The binder in this story covered a patch of a HicB family protein from Desulfovibrionaceae made up of a strand, a helix rich in acidic side chains, and the loops next to them. It was an antibody Fv, and each step tested a variant against the running best. All structures and binding outcomes here came from prediction, and none was measured.

Target sequence: MDNATCYAVYKGYCLVCSAEEDGTLHGRIDGIRDIVTFHAATPEALQIAFEEAVEDYLAVCQESCLPPDVPA

Starting binder: VH: QVQLVQSGAEVKKPGASVKVSCKASGYTFTSYKMHWVRQAPGQGLEWIGYIRTKKGIAYYNQKFKNRVTMTRDTSTSTAYMELSRLRSEDTAVYYCARGPEEDDYVPGGMDIWGQGTTLTVSS VL: DIQMTQSPSSLSASVGDRVTITCKASQSLLANGKNYLNWYQQKPGKAPKLLIYAASSLQSGVPSRFSGSGSGTDFTLTISPVQAEDFATYYCQQSLSPHLTFGAGTKLELK

The two are predicted to dock like this:
Amino acid sequence: MDNATCYAVYKGYCLVCSAEEDGTLHGRIDGIRDIVTFHAATPEALQIAFEEAVEDYLAVCQESCLPPDVPA
Amino acid sequence: QVQLVQSGAEVKKPGASVKVSCKASGYTFTSYKMHWVRQAPGQGLEWIGYIRTKKGIAYYNQKFKNRVTMTRDTSTSTAYMELSRLRSEDTAVYYCARGPEEDDYVPGGMDIWGQGTTLTVSS
Amino acid sequence: DIQMTQSPSSLSASVGDRVTITCKASQSLLANGKNYLNWYQQKPGKAPKLLIYAASSLQSGVPSRFSGSGSGTDFTLTISPVQAEDFATYYCQQSLSPHLTFGAGTKLELK
Repeated sequence: MDNATCYAVYKGYCLVCSAEEDGTLHGRIDGIRDIVTFHAATPEALQIAFEEAVEDYLAVCQESCLPPDVPA
Repeated sequence: QVQLVQSGAEVKKPGASVKVSCKASGYTFTSYKMHWVRQAPGQGLEWIGYIRTKKGIAYYNQKFKNRVTMTRDTSTSTAYMELSRLRSEDTAVYYCARGPEEDDYVPGGMDIWGQGTTLTVSS
Repeated sequence: DIQMTQSPSSLSASVGDRVTITCKASQSLLANGKNYLNWYQQKPGKAPKLLIYAASSLQSGVPSRFSGSGSGTDFTLTISPVQAEDFATYYCQQSLSPHLTFGAGTKLELK
């Protein structure tokens, strides 16, 4: 089953998300080799968390002198 | 006193899930990453991932793709790691350990470790 | 992934000896003028204990008989003189890549 519906795009990266029973939203950056996740209580907070995660991923790659995976 | 206290030992069957907690005290929880590391009997250390406790961004060892979820609750200074679809190979001691944040970056290691949580996965 | 190779896998020593343990990374750990290499000590049944960070910086509370050296891909932990409480397993670990990795460990045993 492919659960990879793109909920949002930021700097070319796709947000994929799901909800838990308690209403917590879990997101990940789709289409990269590294596994990067985040969570939030509301869709609005999840969008912010997603953008922050993309910026964090790019900064981590820069610090490590490793090129980030190119968004699809 | 700076310390990390983990939840107690778990015995699980293959296919189940486990969620381990790690409560921090004695320091500002959101100023450090929280790492998770495991050690199977007679084996070396294996890094599972870390979570940035301030923003909740988590990075994982690819070996655990789609089986591990790391979260935290800043109001209780507690980090969580959930491992699903358990296999006998997941039998290990699971440690949480704090590490330095990149925003304040001086290269550093995991300087405070929890006591470990023993997970046994058997049929 | 950055692979970490420790050698030897085990060694025997007497109290008072000088012991050297090596760690080799599959790619350079030097970035931004810093080496992203840590050393840990682990005794049976206990959590690991950080000894050395940034290749050569001694963690607070760790005796000065422990020292780290090296840069890039080749790193060394030296214990001199070995004390009775130093018989343990030692791990190197890189933190340059977001996918952190440990060496397989070196067991230091009493001769």

Residues are numbered sequentially along each chain, not by an antibody scheme, and the binder's are marked heavy or light.

The first step changed heavy tyrosine 59 to lysine in CDR-H2. The tyrosine had rested against target Val36 and Asp56, hydrogen bonding to Asp56 and the backbone of target Tyr57. In this variant, the predicted interaction was greatly weakened, and the starting design stayed. The binder could not be placed reliably, probably because a flexible, charged chain could not reproduce the ring's fit and polar contacts.

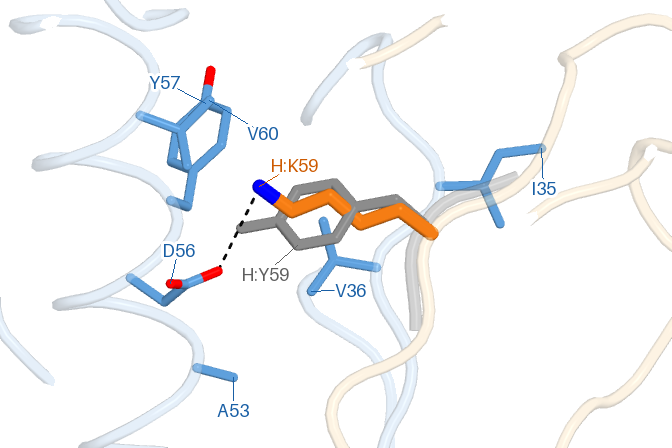
Heavy tyrosine 59 (gray) to lysine (orange), with target residues including Val36, Asp56 and Tyr57 in blue. Throughout, dashed lines are the polar contacts of just the one model drawn; some don't hold up in repeat predictions, and the text doesn't count them.

Step two took light asparagine 32, a CDR-L1 residue that only grazed target Glu63, to lysine. Computed binding was essentially unaltered, and the lysine was not kept. It formed a salt bridge with Glu63, but heavy Tyr105 lost its contact with that glutamate, so the changes may have cancelled.

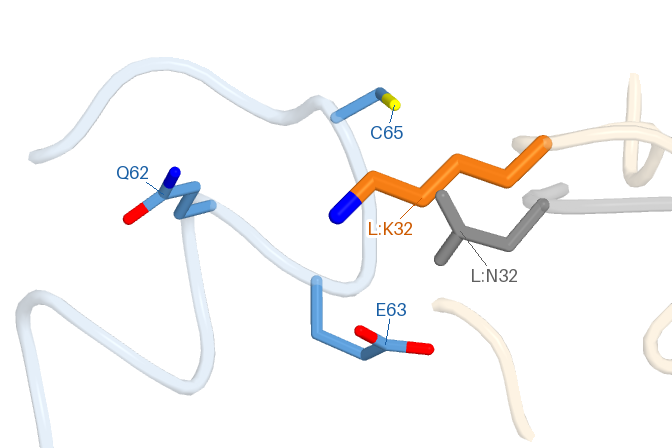
Light asparagine 32 to lysine, beside target Gln62, Glu63 and Cys65.

Step three changed heavy isoleucine 51, in CDR-H2 and without lasting target contact, to proline. This left the modelled hold far looser, and it was dropped. No dependable binding arrangement emerged. Proline restricts the backbone and removes its amide hydrogen, which may have distorted the segment supporting the nearby contact residues.

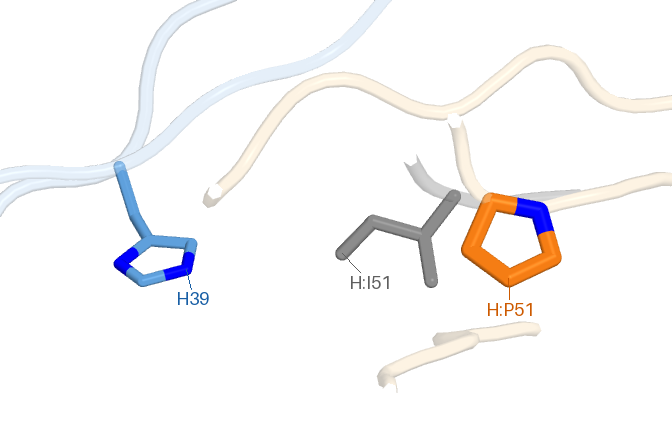
Heavy isoleucine 51 to proline, with target His39.

In step four, light leucine 96 in CDR-L3 went to tyrosine. The leucine had leaned on target Ser64 and hydrogen bonded to it through the backbone. Predicted affinity was lost as a result, so leucine stayed. The tyrosine hardly reached Ser64, while heavy Arg72 lost its hydrogen bond to target His39 and heavy Tyr105 its packing against target Glu63. The larger ring perhaps nudged the whole binder out of position.

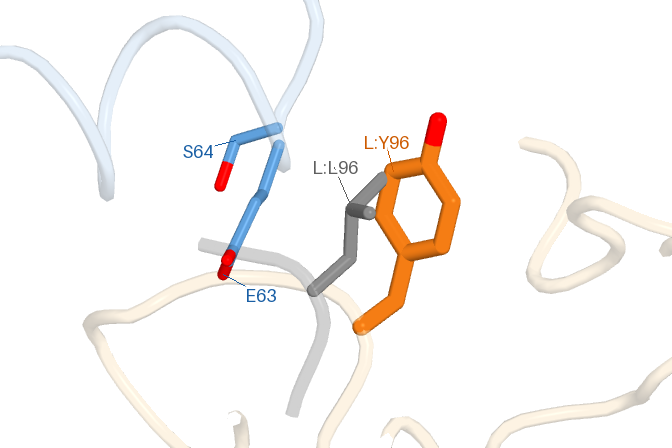
Light leucine 96 to tyrosine, near target Glu63 and Ser64.

Step five paired heavy tyrosine 59 to phenylalanine with light serine 97 to glycine. The tyrosine had bridged the target's strand and helix, while the CDR-L3 serine only brushed target Ser64. The predicted effect on binding was unfavorable, and the pair was discarded. The complex was too uncertain to read contacts from. Losing the tyrosine hydroxyl could have been responsible, but so could a more flexible light loop.

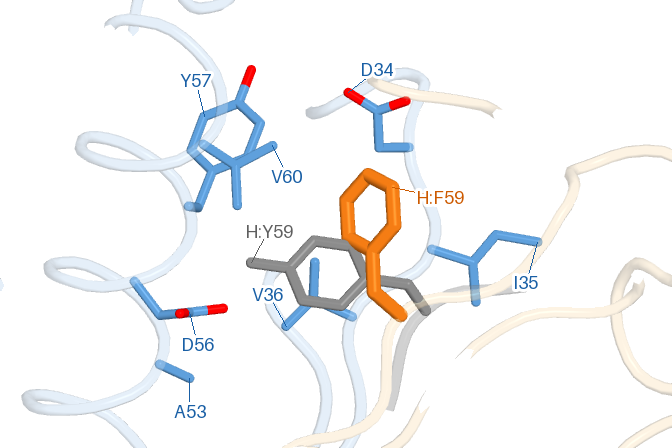
Heavy tyrosine 59 to phenylalanine, among target Val36, Asp56 and Tyr57.

Step six changed heavy tyrosine 59 to asparagine, replacing the ring that lay against target Val36 and Asp56. With this substitution, the binder was expected to fall far short of the running best, and it was set aside. Again there was no reliable placement. Asparagine can hydrogen bond, but it probably lacked the reach and surface of tyrosine.

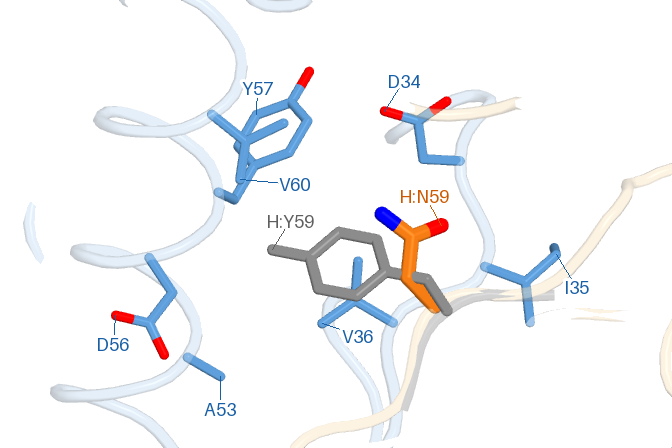
Heavy tyrosine 59 to asparagine, among target Val36, Asp56 and Tyr57.

Step seven took light asparagine 32, at the fringe of target Glu63, to glutamine. The modelled interaction was preserved, and the running best did not change. The longer amide hydrogen bonded to the Glu63 backbone, possibly gaining little over the bonds both groups could make with water.

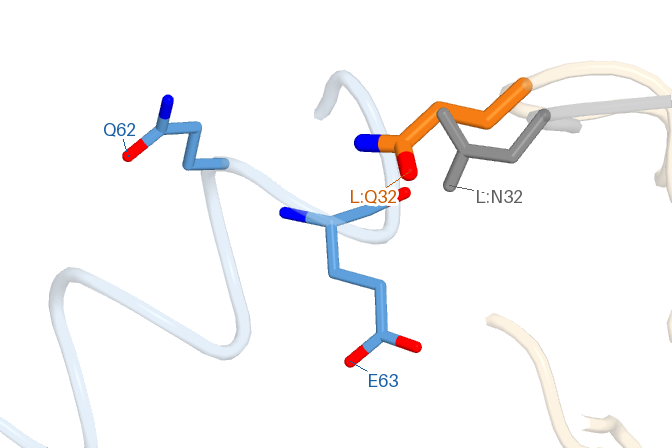
Light asparagine 32 to glutamine, beside target Gln62 and Glu63.

Step eight changed light tyrosine 36, a CDR-L1 residue with no consistent target contact, to arginine. Binding was computed to be tighter, and this became the running best. The arginine made no consistent contact either, so contacts did not explain the gain. Longer-range attraction to the acidic helix around target Glu63 was one possibility.

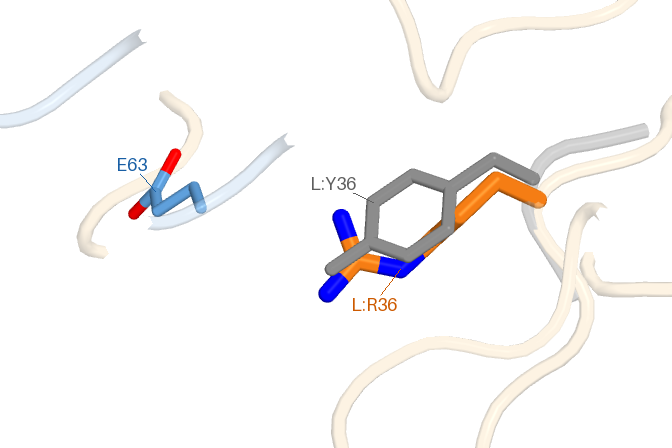
Light tyrosine 36 to arginine, with target Glu63.

In step nine, heavy glutamate 102 in CDR-H3 went to glycine. Its negative charge had sat close to that of target Glu63. The substitution left the predicted hold about as it was and was not retained. Glycine removed the like-charge pairing and only skimmed Glu63. The repulsion may have been mild, or added flexibility may have offset the relief.

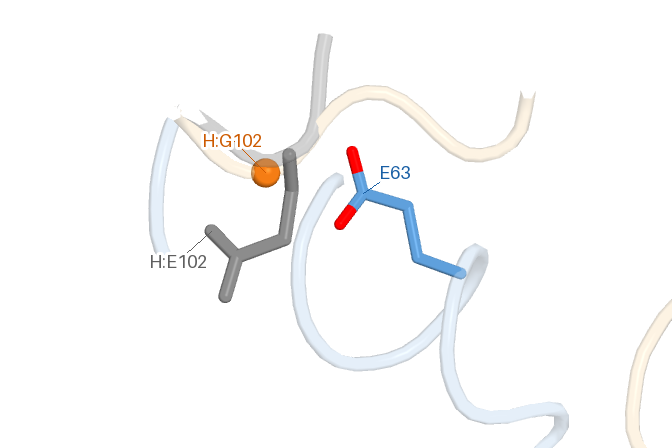
Heavy glutamate 102 to glycine, near target Glu63.

Step ten changed heavy alanine 58 in CDR-H2 to isoleucine. The alanine's backbone had hydrogen bonded to the backbone of target Thr37. Predicted affinity was neither gained nor lost, and the variant was not adopted. The bond survived, as suits a contact that needs no particular side chain. The light chain gained contacts with target Asp34, Glu63 and Leu66, while heavy Tyr60 lost its hydrogen bond to Thr37.

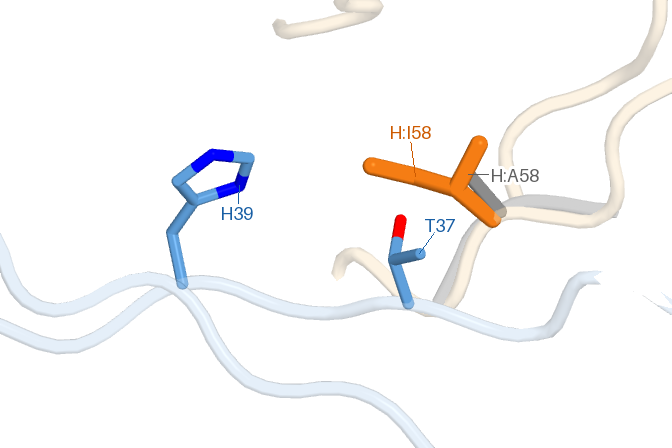
Heavy alanine 58 to isoleucine, beside target Thr37 and His39.

Step eleven combined heavy alanine 58 to isoleucine with light histidine 99 to arginine. The alanine had paired with the backbone of target Thr37, and the CDR-L3 histidine had no stable partner on the target. The computed effect was favorable, and both joined light Arg36 in the running best. Light Arg99 lay against target Asp34 and formed a salt bridge with it, despite the nearby positive charge of target Arg33. Light Leu96 also reached target Leu66, though heavy Tyr60 and Gln62 gave up some contacts. Because the isoleucine alone had made little difference, the new arginine was the likelier source of the gain.

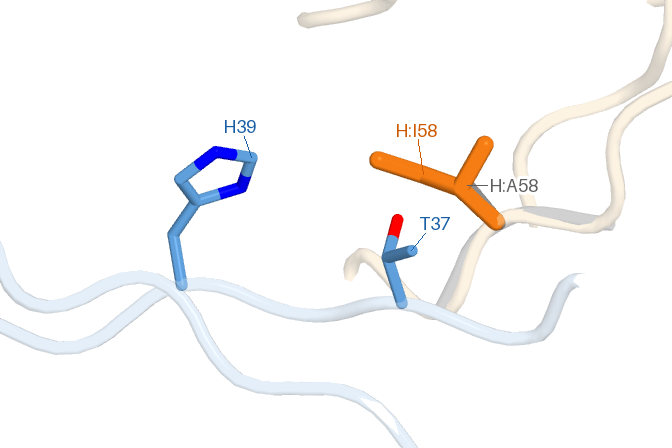
Heavy alanine 58 to isoleucine in the paired variant, with target Thr37 and His39.

Step twelve took heavy glycine 109, a CDR-H3 residue without persistent target contact, to proline. With it, the binder was predicted to outbind the running best by a wide margin, and the substitution was carried forward. The proline did not engage the target itself, but heavy Tyr105 now settled onto target Asp56, Ala59 and Val60. Light Leu96 lost its backbone hydrogen bond to target Ser64. Proline probably stiffened CDR-H3 in a shape that laid the tyrosine along the helix.

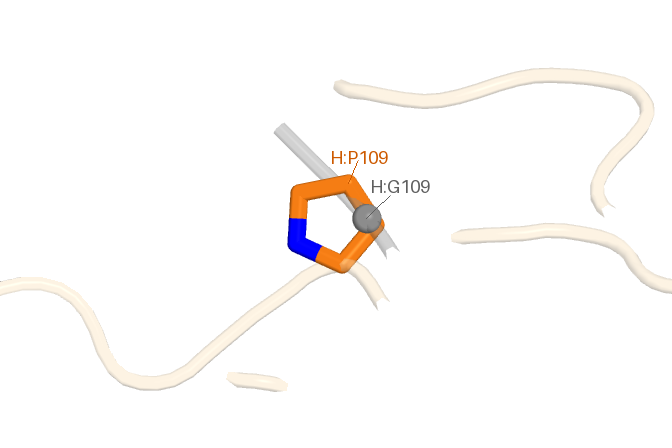
Heavy glycine 109 to proline, with no target residue close enough to draw.

Step thirteen changed light asparagine 32, by then hydrogen bonded to the backbone of target Glu63, to arginine. The predicted interaction was preserved, and asparagine stayed. Arginine lay against target Gln62 and Glu63, hydrogen bonding to the former's backbone and forming a salt bridge with the latter. The cost of immobilizing a long side chain and stripping its water may have absorbed the benefit.

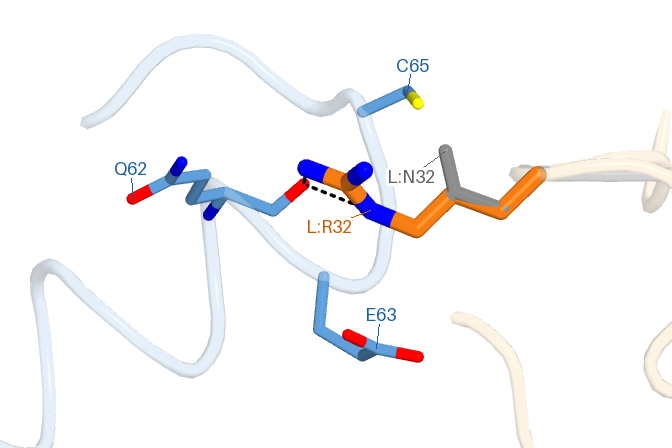
Light asparagine 32 to arginine, beside target Gln62, Glu63 and Cys65.

In step fourteen, heavy glutamate 101, in CDR-H3 and without a regular target partner, went to lysine. Computed binding was about the same, so glutamate remained. Lysine found no partner either, and was probably too far away for the charge reversal to matter.

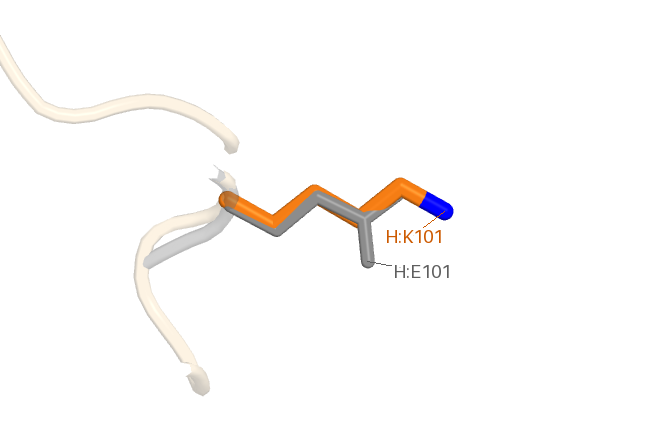
Heavy glutamate 101 to lysine, with no target residue near enough to show.

Step fifteen joined heavy tyrosine 105 to asparagine with light arginine 99 to leucine. The tyrosine had covered target Asp56, Ala59, Val60 and Glu63, and the arginine had paired with target Asp34. Together they left the modelled hold looser, and neither was kept. Asparagine retained Ala59 and Glu63, while leucine scarcely met Asp34. Heavy Tyr59 gained packing against target Asp56. Reduced helix coverage, the missing salt bridge or both could have caused the decline.

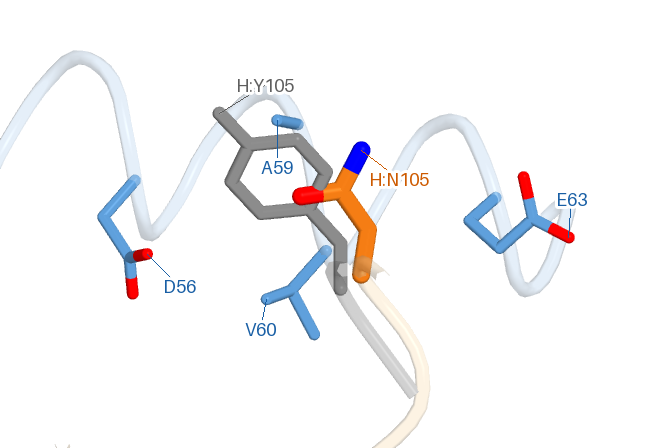
Heavy tyrosine 105 to asparagine, with target Asp56, Ala59, Val60 and Glu63.

Step sixteen changed heavy tyrosine 50, which glanced off target Val60 from CDR-H2, to phenylalanine. Predicted affinity neither rose nor fell appreciably, and tyrosine stayed. Phenylalanine had no lasting target contact, suggesting that the hydroxyl had contributed little.

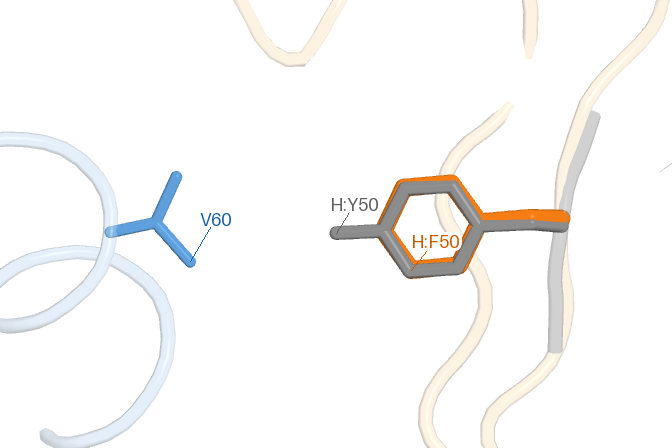
Heavy tyrosine 50 to phenylalanine, near target Val60.

Step seventeen took light serine 97, then in faint contact with target Leu66, to threonine. The computed effect on binding was negligible, and serine remained. Threonine met Leu66 just as faintly, so its extra methyl group apparently found nothing useful to fill.

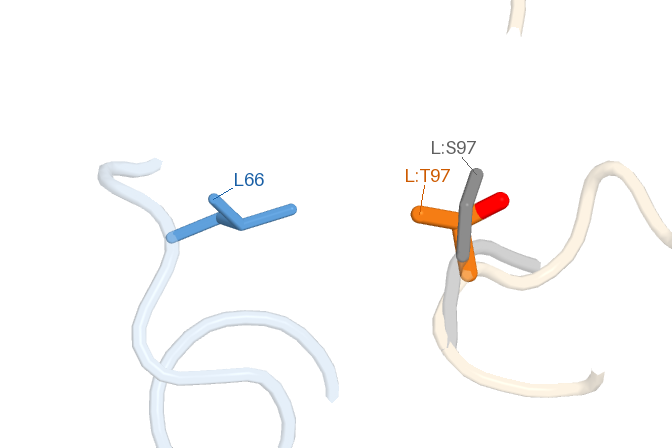
Light serine 97 to threonine, near target Leu66.

The best design overall came from step twelve. It carried light tyrosine 36 to arginine, heavy alanine 58 to isoleucine, light histidine 99 to arginine and heavy glycine 109 to proline. It was predicted to bind far better than the start, with a confidently modelled interface.

Its sequence: VH: QVQLVQSGAEVKKPGASVKVSCKASGYTFTSYKMHWVRQAPGQGLEWIGYIRTKKGIIYYNQKFKNRVTMTRDTSTSTAYMELSRLRSEDTAVYYCARGPEEDDYVPGPMDIWGQGTTLTVSS VL: DIQMTQSPSSLSASVGDRVTITCKASQSLLANGKNRLNWYQQKPGKAPKLLIYAASSLQSGVPSRFSGSGSGTDFTLTISPVQAEDFATYYCQQSLSPRLTFGAGTKLELK

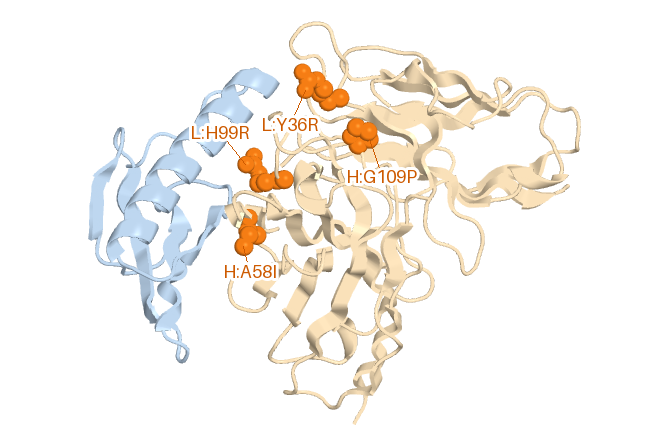
The final complex, with the target in pale blue, the binder in pale orange and side chains that differ from the start as orange spheres.

For this target, the predictions favored a binder that paired with the strand and covered the helix. Heavy positions 58 and 60 supplied backbone hydrogen bonds to target Thr37 and Ile35, with alanine or isoleucine acceptable at 58. Heavy 59 was best as tyrosine, offering both a ring and a hydroxyl. Along the helix, heavy Arg52 paired with target Asp56, while heavy Ile57, light Pro98 and heavy Tyr105 provided packing, the last apparently positioned by heavy Pro109. Arginines suited light 99, facing target Asp34, and light 36, which formed a salt bridge with target Glu63 in the final model.

The predictions argued against lysine or asparagine at heavy 59, proline at heavy 51, tyrosine in place of light Leu96, and giving up heavy Tyr105 and light Arg99 together. Positive charge at light 32 or heavy 101 brought no predicted gain, so even on this acidic surface, its value depended on where it sat.